Editing a nanobody against a VanZ-like protein

The target was a VanZ-like domain-containing protein from Ignavibacteria, possibly a single domain of it. The site was mostly helical and drew on the beginning, middle and end of the chain. All structures and binding outcomes here came from computer prediction, and none was measured.

Target sequence: MQLNLSLTRLFNLLNKKPFLYVHLPLILYWSFLFIMTSIPVEKLPKFFSTQDKLEHLIAYFVLGILLKMSFTFQRKYTFAKTNSLMLSLIVIYFYAFLDEIHQLFIPGRYCDFFDWIFDIIGGTAGVFLIYYLLRMKQVDKILH

Starting nanobody: EVQLVESGGGLVQAGGSLRLSCVASGITLSSYFMAWYRQPPGNERDWVATIAGGDTDYADSVKGRFTVSRDNAKNTLYLQMNSLEPEDTATYYCWDLADSIWGQGTLVTVSS

Predicted starting complex, target first:
Amino acid sequence: MQLNLSLTRLFNLLNKKPFLYVHLPLILYWSFLFIMTSIPVEKLPKFFSTQDKLEHLIAYFVLGILLKMSFTFQRKYTFAKTNSLMLSLIVIYFYAFLDEIHQLFIPGRYCDFFDWIFDIIGGTAGVFLIYYLLRMKQVDKILH
Amino acid sequence: EVQLVESGGGLVQAGGSLRLSCVASGITLSSYFMAWYRQPPGNERDWVATIAGGDTDYADSVKGRFTVSRDNAKNTLYLQMNSLEPEDTATYYCWDLADSIWGQGTLVTVSS
Repeated sequence: MQLNLSLTRLFNLLNKKPFLYVHLPLILYWSFLFIMTSIPVEKLPKFFSTQDKLEHLIAYFVLGILLKMSFTFQRKYTFAKTNSLMLSLIVIYFYAFLDEIHQLFIPGRYCDFFDWIFDIIGGTAGVFLIYYLLRMKQVDKILH
Repeated sequence: EVQLVESGGGLVQAGGSLRLSCVASGITLSSYFMAWYRQPPGNERDWVATIAGGDTDYADSVKGRFTVSRDNAKNTLYLQMNSLEPEDTATYYCWDLADSIWGQGTLVTVSS
């Protein structure tokens, strides 16, 4: 009951002001990810350098959430709204690929196939979490 | 397949009232989170109203004039529009969050 009410209020808020609550956080978060992957390894904060695979998984999990929400709640492009699942996955997979190539040019960083795999797993999980949360609306009409 | 079909649009004079309907077909279960949007001629789609479970919310421009409601037995979402103004002229769409689908729209024209 209380969780479904909080989720309902969250989605309504995202729908009312999608730029402030969805698109802006996505832009800021995505920019943060790019900046962090552009910093040489010896200059990174300590906790970023010790859990490399987990960092990839979590970072792309959050990105997947924000990206799926952005396609879902934007109002301008009907195609993107209707196909938000497919487009989110395509953008995640393509960006993860470009991100690994970008790391070839950063001192102390490696292009690593397993990093790309963890990016994809994390991103896919984030996208599908939102996909299933949006479909869990049936809980309110089934509660009783 | 879930399909949404809007109806009830037409020409109405300023100050008049109109009730729009949105019928869900294909799957008979009502969606938890549904919304009305409108697209004025030559403009972007704007949010009008939301119904989520028993909760409703409205855009400031339509509060007190528009009422959204749902009849789950008929798989129908309604938008009651009262005290219509020429600025309410638009194509009105219903939207289902869970399936991320739109109806084809129904045109409302409010004349002076």

Numbering runs sequentially along each chain and follows no antibody scheme. The starting nanobody could not be placed on the target with confidence. Each round edited the best design so far, called the parent.

Round 1 tried D99→Y in CDR3, which was predicted to be helpful. The nanobody now settled into a pose, with Y99 lying against target R135. An aromatic ring can stack on an arginine, which may have helped position the loop. This became the parent.

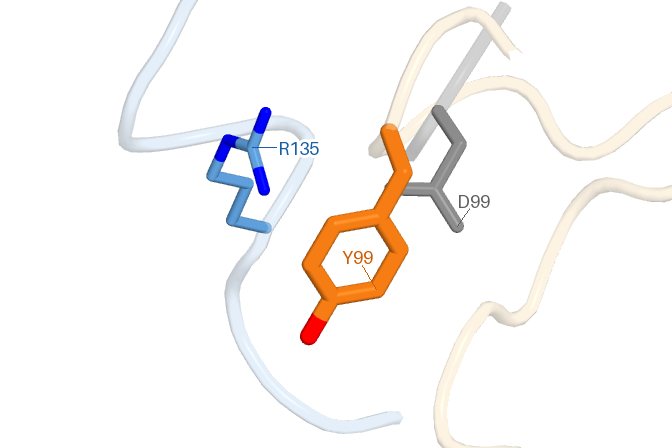
D99→Y beside target R135, with the old side chain in gray, the new one in orange and target residues in blue. The close-ups each come from a single predicted structure, whose polar contacts are dashed; the discussion ignores those that don't recur across predictions.

Round 2 combined L97→I/Y99→L in CDR3 and was predicted to be harmless, with no real gain. L97 had rested on target T72 and L134, while isoleucine met T72 and F73. L99 only grazed target R135. Keeping both positions hydrophobic seemed tolerable, but the parent stayed.

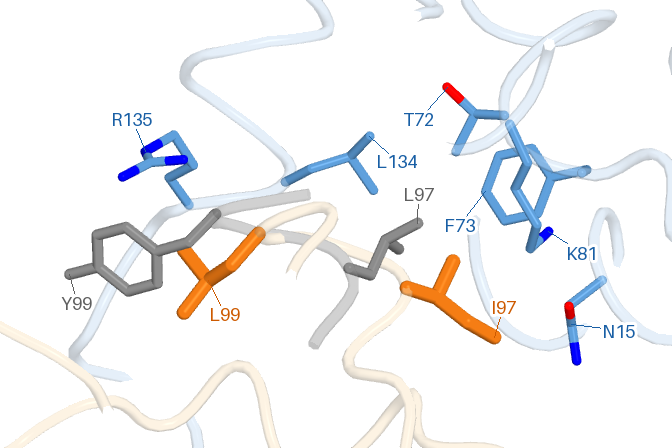
L97→I/Y99→L with target T72, F73, L134 and R135.

In round 3, G54→H/D55→K in CDR2 was predicted to destabilize the complex severely, and no reliable pose remained. G54 had made no lasting contact, but D55 had hydrogen-bonded to target N12 and formed a salt bridge with K16. Putting a positive charge opposite that lysine was the likely problem, although the histidine could have contributed.

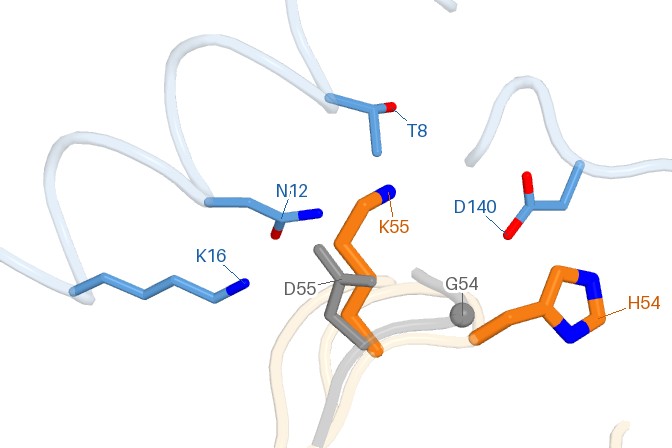
G54→H/D55→K laid onto the parent's pose, with target T8, N12, K16 and D140.

Round 4 made G53→A/G54→S, also in CDR2, and was predicted to stabilize the complex. Neither glycine had held the target. Afterward, A53 just brushed target T8 and D140, and S54 remained free, so the contacts explained little. Replacing glycines may have stiffened the loop. Both edits were carried forward.

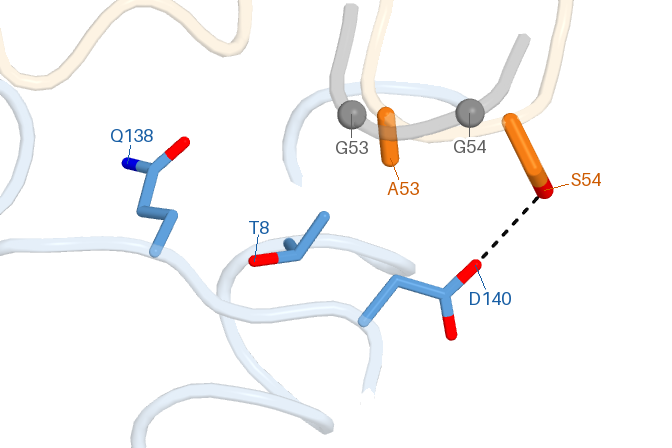
G53→A/G54→S near target T8, Q138 and D140.

The CDR3 pair L97→P/Y99→A, in round 5, was predicted to be harmful. L97 had nestled against target T72, F73 and L134, and proline kept none of that. A99 hardly reached target R135. The pose moved, and binder F33 came off target N12. Compared with round 2, this suggested that the loop needed some hydrophobic bulk, though proline's backbone constraints might also have mattered.

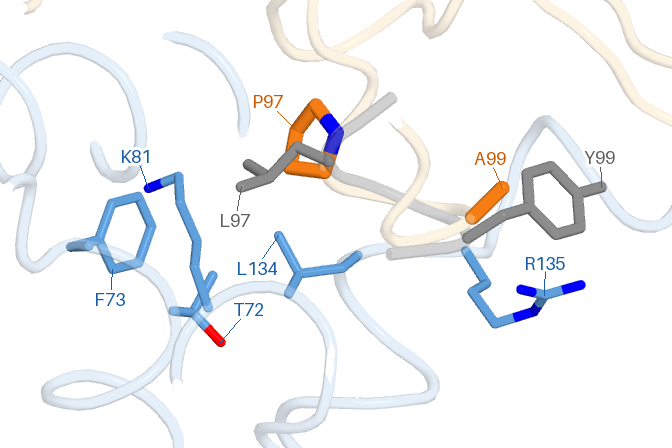
L97→P/Y99→A with target T72, F73, L134 and R135.

Round 6 changed only S100→N in CDR3, which was predicted to be very harmful. The serine had lightly touched target K81, T82 and S84, and with asparagine the model found no convincing pose. Such faint contacts did not account for so large a loss.

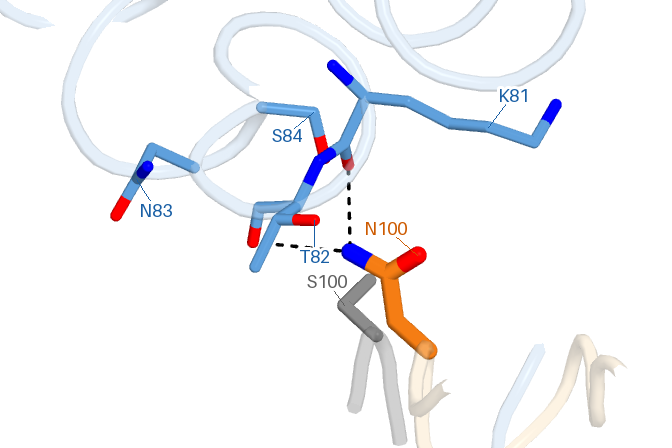
S100→N near target K81, T82, N83 and S84.

For round 7, Y32→L/Y99→D, in CDR1 and CDR3, was predicted to destabilize the complex. Y32 had leaned on target Q138, whereas leucine turned to T8. D99 replaced the tyrosine's packing on target R135 with a salt bridge. That sounds attractive, but exposed charge pairs often gain little over contact with water. Round 1 had also favored tyrosine here, although the leucine could have shared the blame.

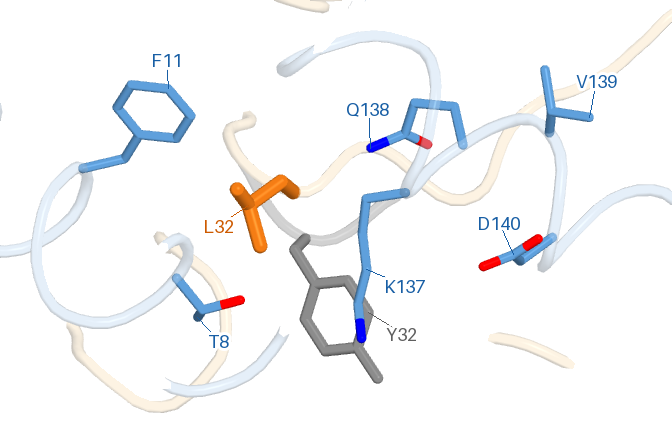
The Y32→L edit with target T8, F11, K137 and Q138.

Round 8 put S30→E/F33→W into CDR1, with an essentially neutral predicted effect. S30 had skimmed target M136, K137 and Q138, while glutamate formed a salt bridge with K141. W33 kept the phenylalanine's contacts with target F11 and N12, added T8 and hydrogen-bonded to N12. Binder S31 also reached target K137. The extra contacts brought no net benefit, and the parent was kept.

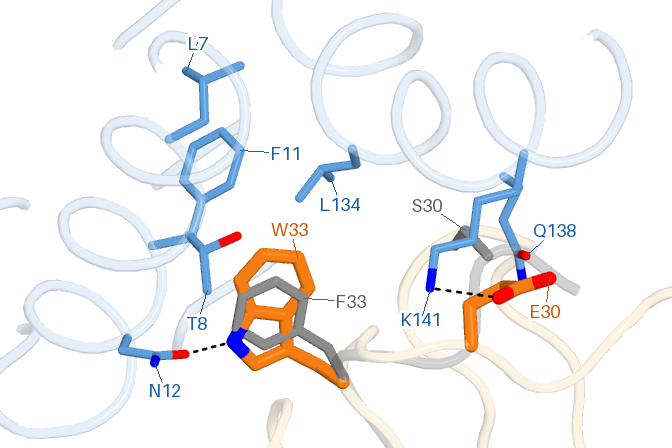
S30→E/F33→W with target T8, F11, N12 and K141.

In round 9, the CDR2 edits D55→T/D57→Q were predicted to be strongly harmful, leaving no dependable pose. D55 had engaged target N12 and K16, and D57 had formed a salt bridge with target R75. Both replacements were polar but uncharged, suggesting that these basic residues favored an acidic partner.

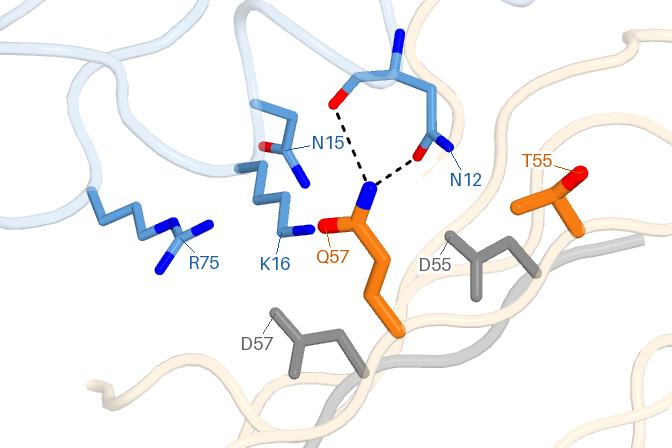
D55→T/D57→Q with target N12, N15, K16 and R75.

Round 10 tested Y32→L/F33→Y in CDR1, and the prediction was that it would destabilize the complex. Position 32 again moved from target Q138 to T8. Position 33 left target F11 and N12 for N15, perhaps because the new hydroxyl preferred polar surroundings. Both designs with L32 had now fallen behind, but each carried another edit.

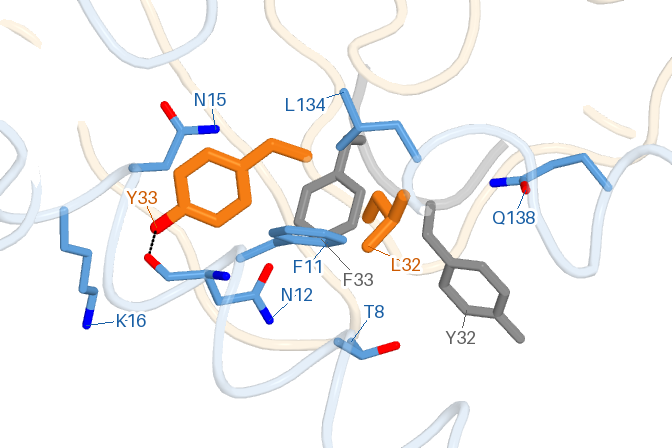
Y32→L/F33→Y with target T8, F11, N12, N15 and Q138.

Round 11 made the single CDR2 edit D55→S, which was predicted to destabilize the complex greatly. The parent's hydrogen bond to target N12 and salt bridge with K16 gave way to an uncertain pose. This isolated the importance of D55. Serine can hydrogen-bond, but it is shorter and uncharged, and apparently could not substitute.

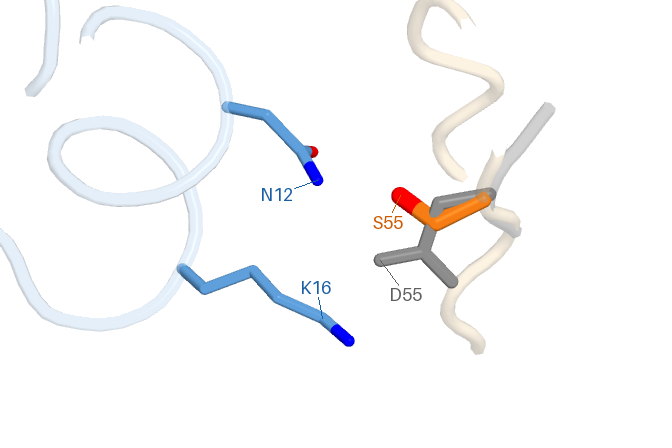
D55→S laid onto the parent's pose, with target N12 and K16.

A52→L/D55→T in CDR2 followed in round 12 and was predicted to be highly harmful. Again the model could not place the nanobody. A52 had sat just at the edge of target N12, so leucine may have been crowded. However, removing D55 from target N12 and K16 could have been enough by itself.

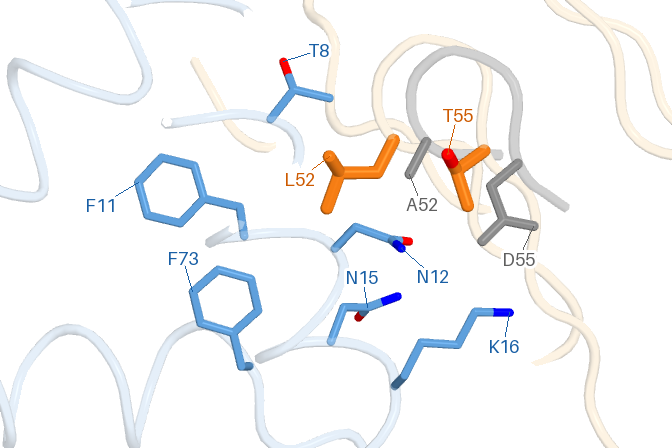
A52→L/D55→T with target F11, N12, N15 and K16.

Round 13 paired D55→A/W95→N, in CDR2 and CDR3, and was predicted to be harmful. A pose survived, but it shifted. A55 lost the bonds to target N12 and K16 and merely grazed T8. W95 had covered target K81 and T82, whereas asparagine scarcely met K81. Both losses plausibly hurt, though the contacts did not explain why this fared less badly than D55→S.

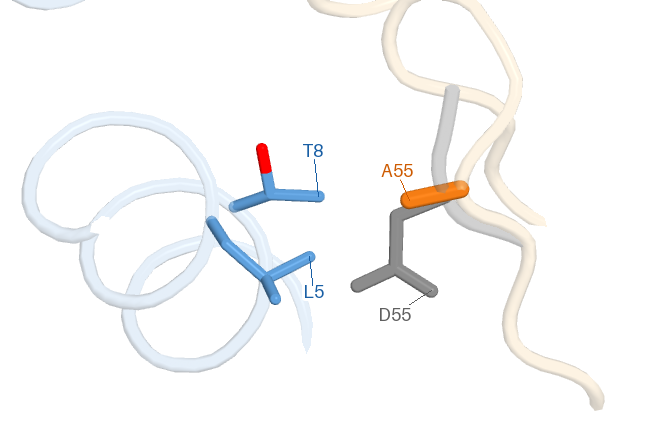
D55→A with the parent laid onto the new pose, showing target L5 and T8.

In round 14, A98→S/S100→E in CDR3 was predicted to stabilize the complex. A98 had simply rested on target R135. S98 hydrogen-bonded to the backbone of target L134 and, through its own backbone, to R135. Where S100 had barely made contact, E100 formed salt bridges with target K68 and R135, hydrogen-bonded to T72 and S84, and lay against L134. Binder Y99 gained a backbone hydrogen bond to R135, while L97 left T72.

Glutamate's reach and charge seemed to suit this basic, hydroxyl-lined spot in a way that asparagine had not, although neither edit was tested alone. The pair became part of the parent.

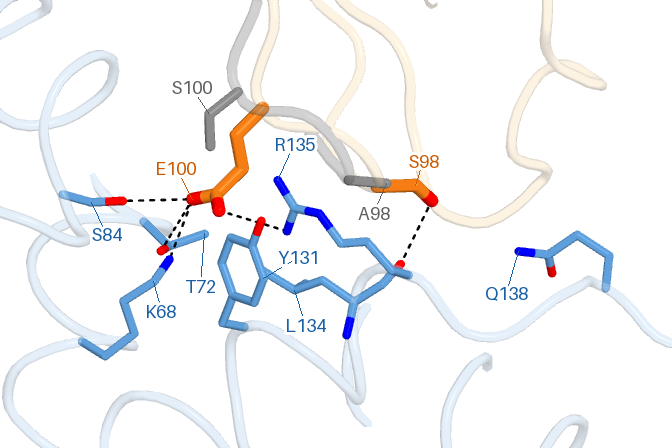
A98→S/S100→E with target K68, T72, S84, L134 and R135.

Round 15 tried Y32→G in CDR1, which was predicted to be harmless, leaving things about level. In this parent, Y32 lay on target T8, F11 and L134, while glycine only brushed K137 and Q138. Binder T28 picked up target K141, and E100 lost its salt bridge with R135. Rearrangement may have compensated for the missing ring. The parent kept its tyrosine.

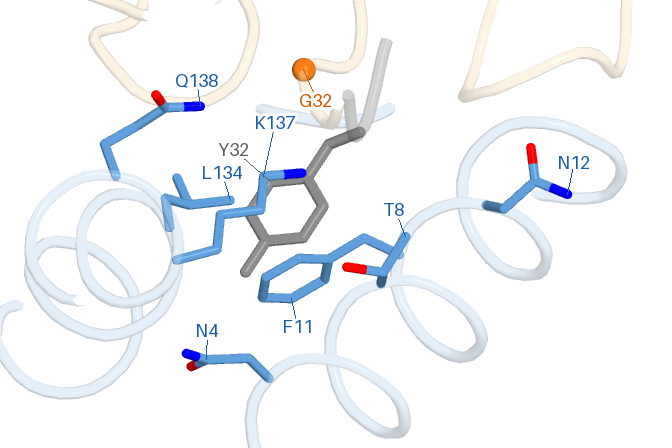
Y32→G with target T8, F11, L134, K137 and Q138.

T50→V in CDR2, the edit in round 16, was predicted to be harmful. Threonine had lightly touched target N15 and R75, and valine made no consistent contact. The two side chains are nearly the same shape, so the loss pointed to the hydroxyl being useful beside these polar residues.

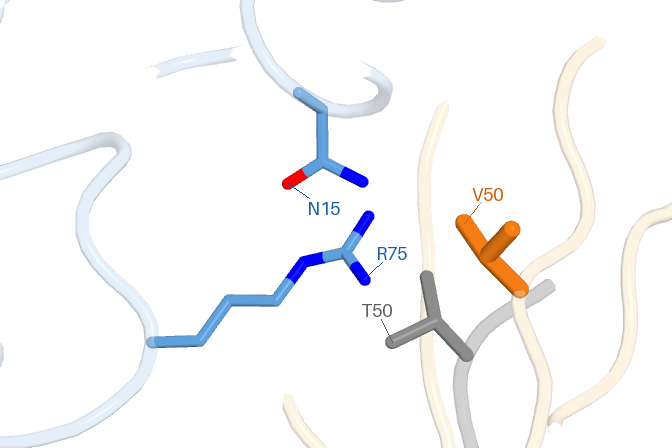
T50→V with target N15 and R75.

Round 17 introduced T28→S/F33→L in CDR1 and was predicted to be helpful. T28 had held no stable contact in the parent, whereas S28 made a backbone hydrogen bond to target Q138 and rested on K141. F33 had touched target N15 and F73, and leucine kept only N15. Smaller side chains may have let the loop settle closer, but the credit could not be divided. Both edits were kept.

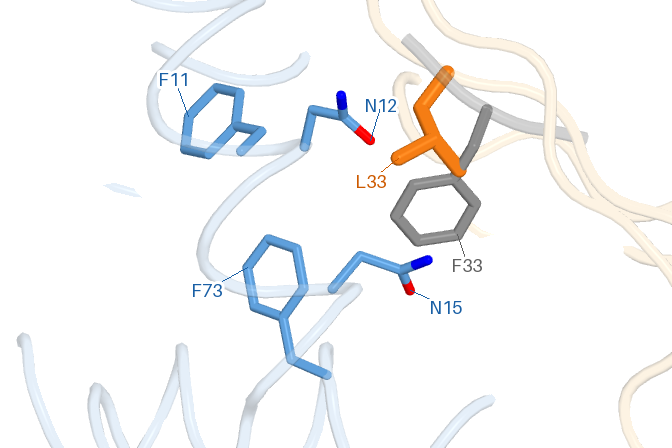
The F33→L edit with target F11, N12, N15 and F73.

That design was the best overall, carrying T28→S/F33→L/G53→A/G54→S/A98→S/D99→Y/S100→E. It was predicted to be far better than the start, although confidence in its interface was only moderate.

Final nanobody: EVQLVESGGGLVQAGGSLRLSCVASGISLSSYLMAWYRQPPGNERDWVATIAASDTDYADSVKGRFTVSRDNAKNTLYLQMNSLEPEDTATYYCWDLSYEIWGQGTLVTVSS

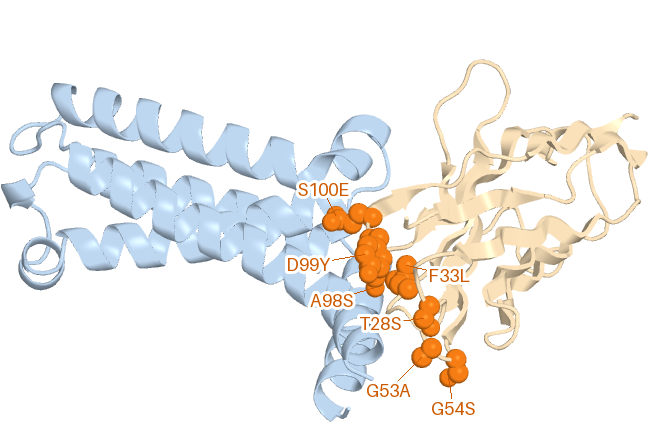
The final complex, with the target in pale blue, the nanobody in pale orange and side chains that differ from the start as orange spheres.

The predictions favored acidic binder residues facing the target's basic patches. The clearest case was D55, against target N12 and K16, since every design that replaced it lost ground. E100 suited target K68 and R135, with T72 and S84 supplying hydrogen bonds. Nearby, the predictions favored a hydroxyl at binder position 50 for target N15, a hydrophobic side chain at 97 for F11, F73 and L134, and tyrosine at 99. Serines at 28 and 98 appeared in successful pairs, helping to form a binder edge that hydrogen-bonded along target L134 to Q138.

In the final model, binder W95 and framework W102 lay on target K81, and framework Y37 and W47 lay on R75, though only W95 was edited, and never alone. Y32 made broad contact yet could give way to glycine, and position 33 did not need an aromatic ring. The predictions argued against removing the charge at 55, placing asparagine at 100 or valine at 50, and stripping the bulk from 97 and 99 together. They also favored judging a new salt bridge by the whole design, since those at 30 and 99 came with no overall gain.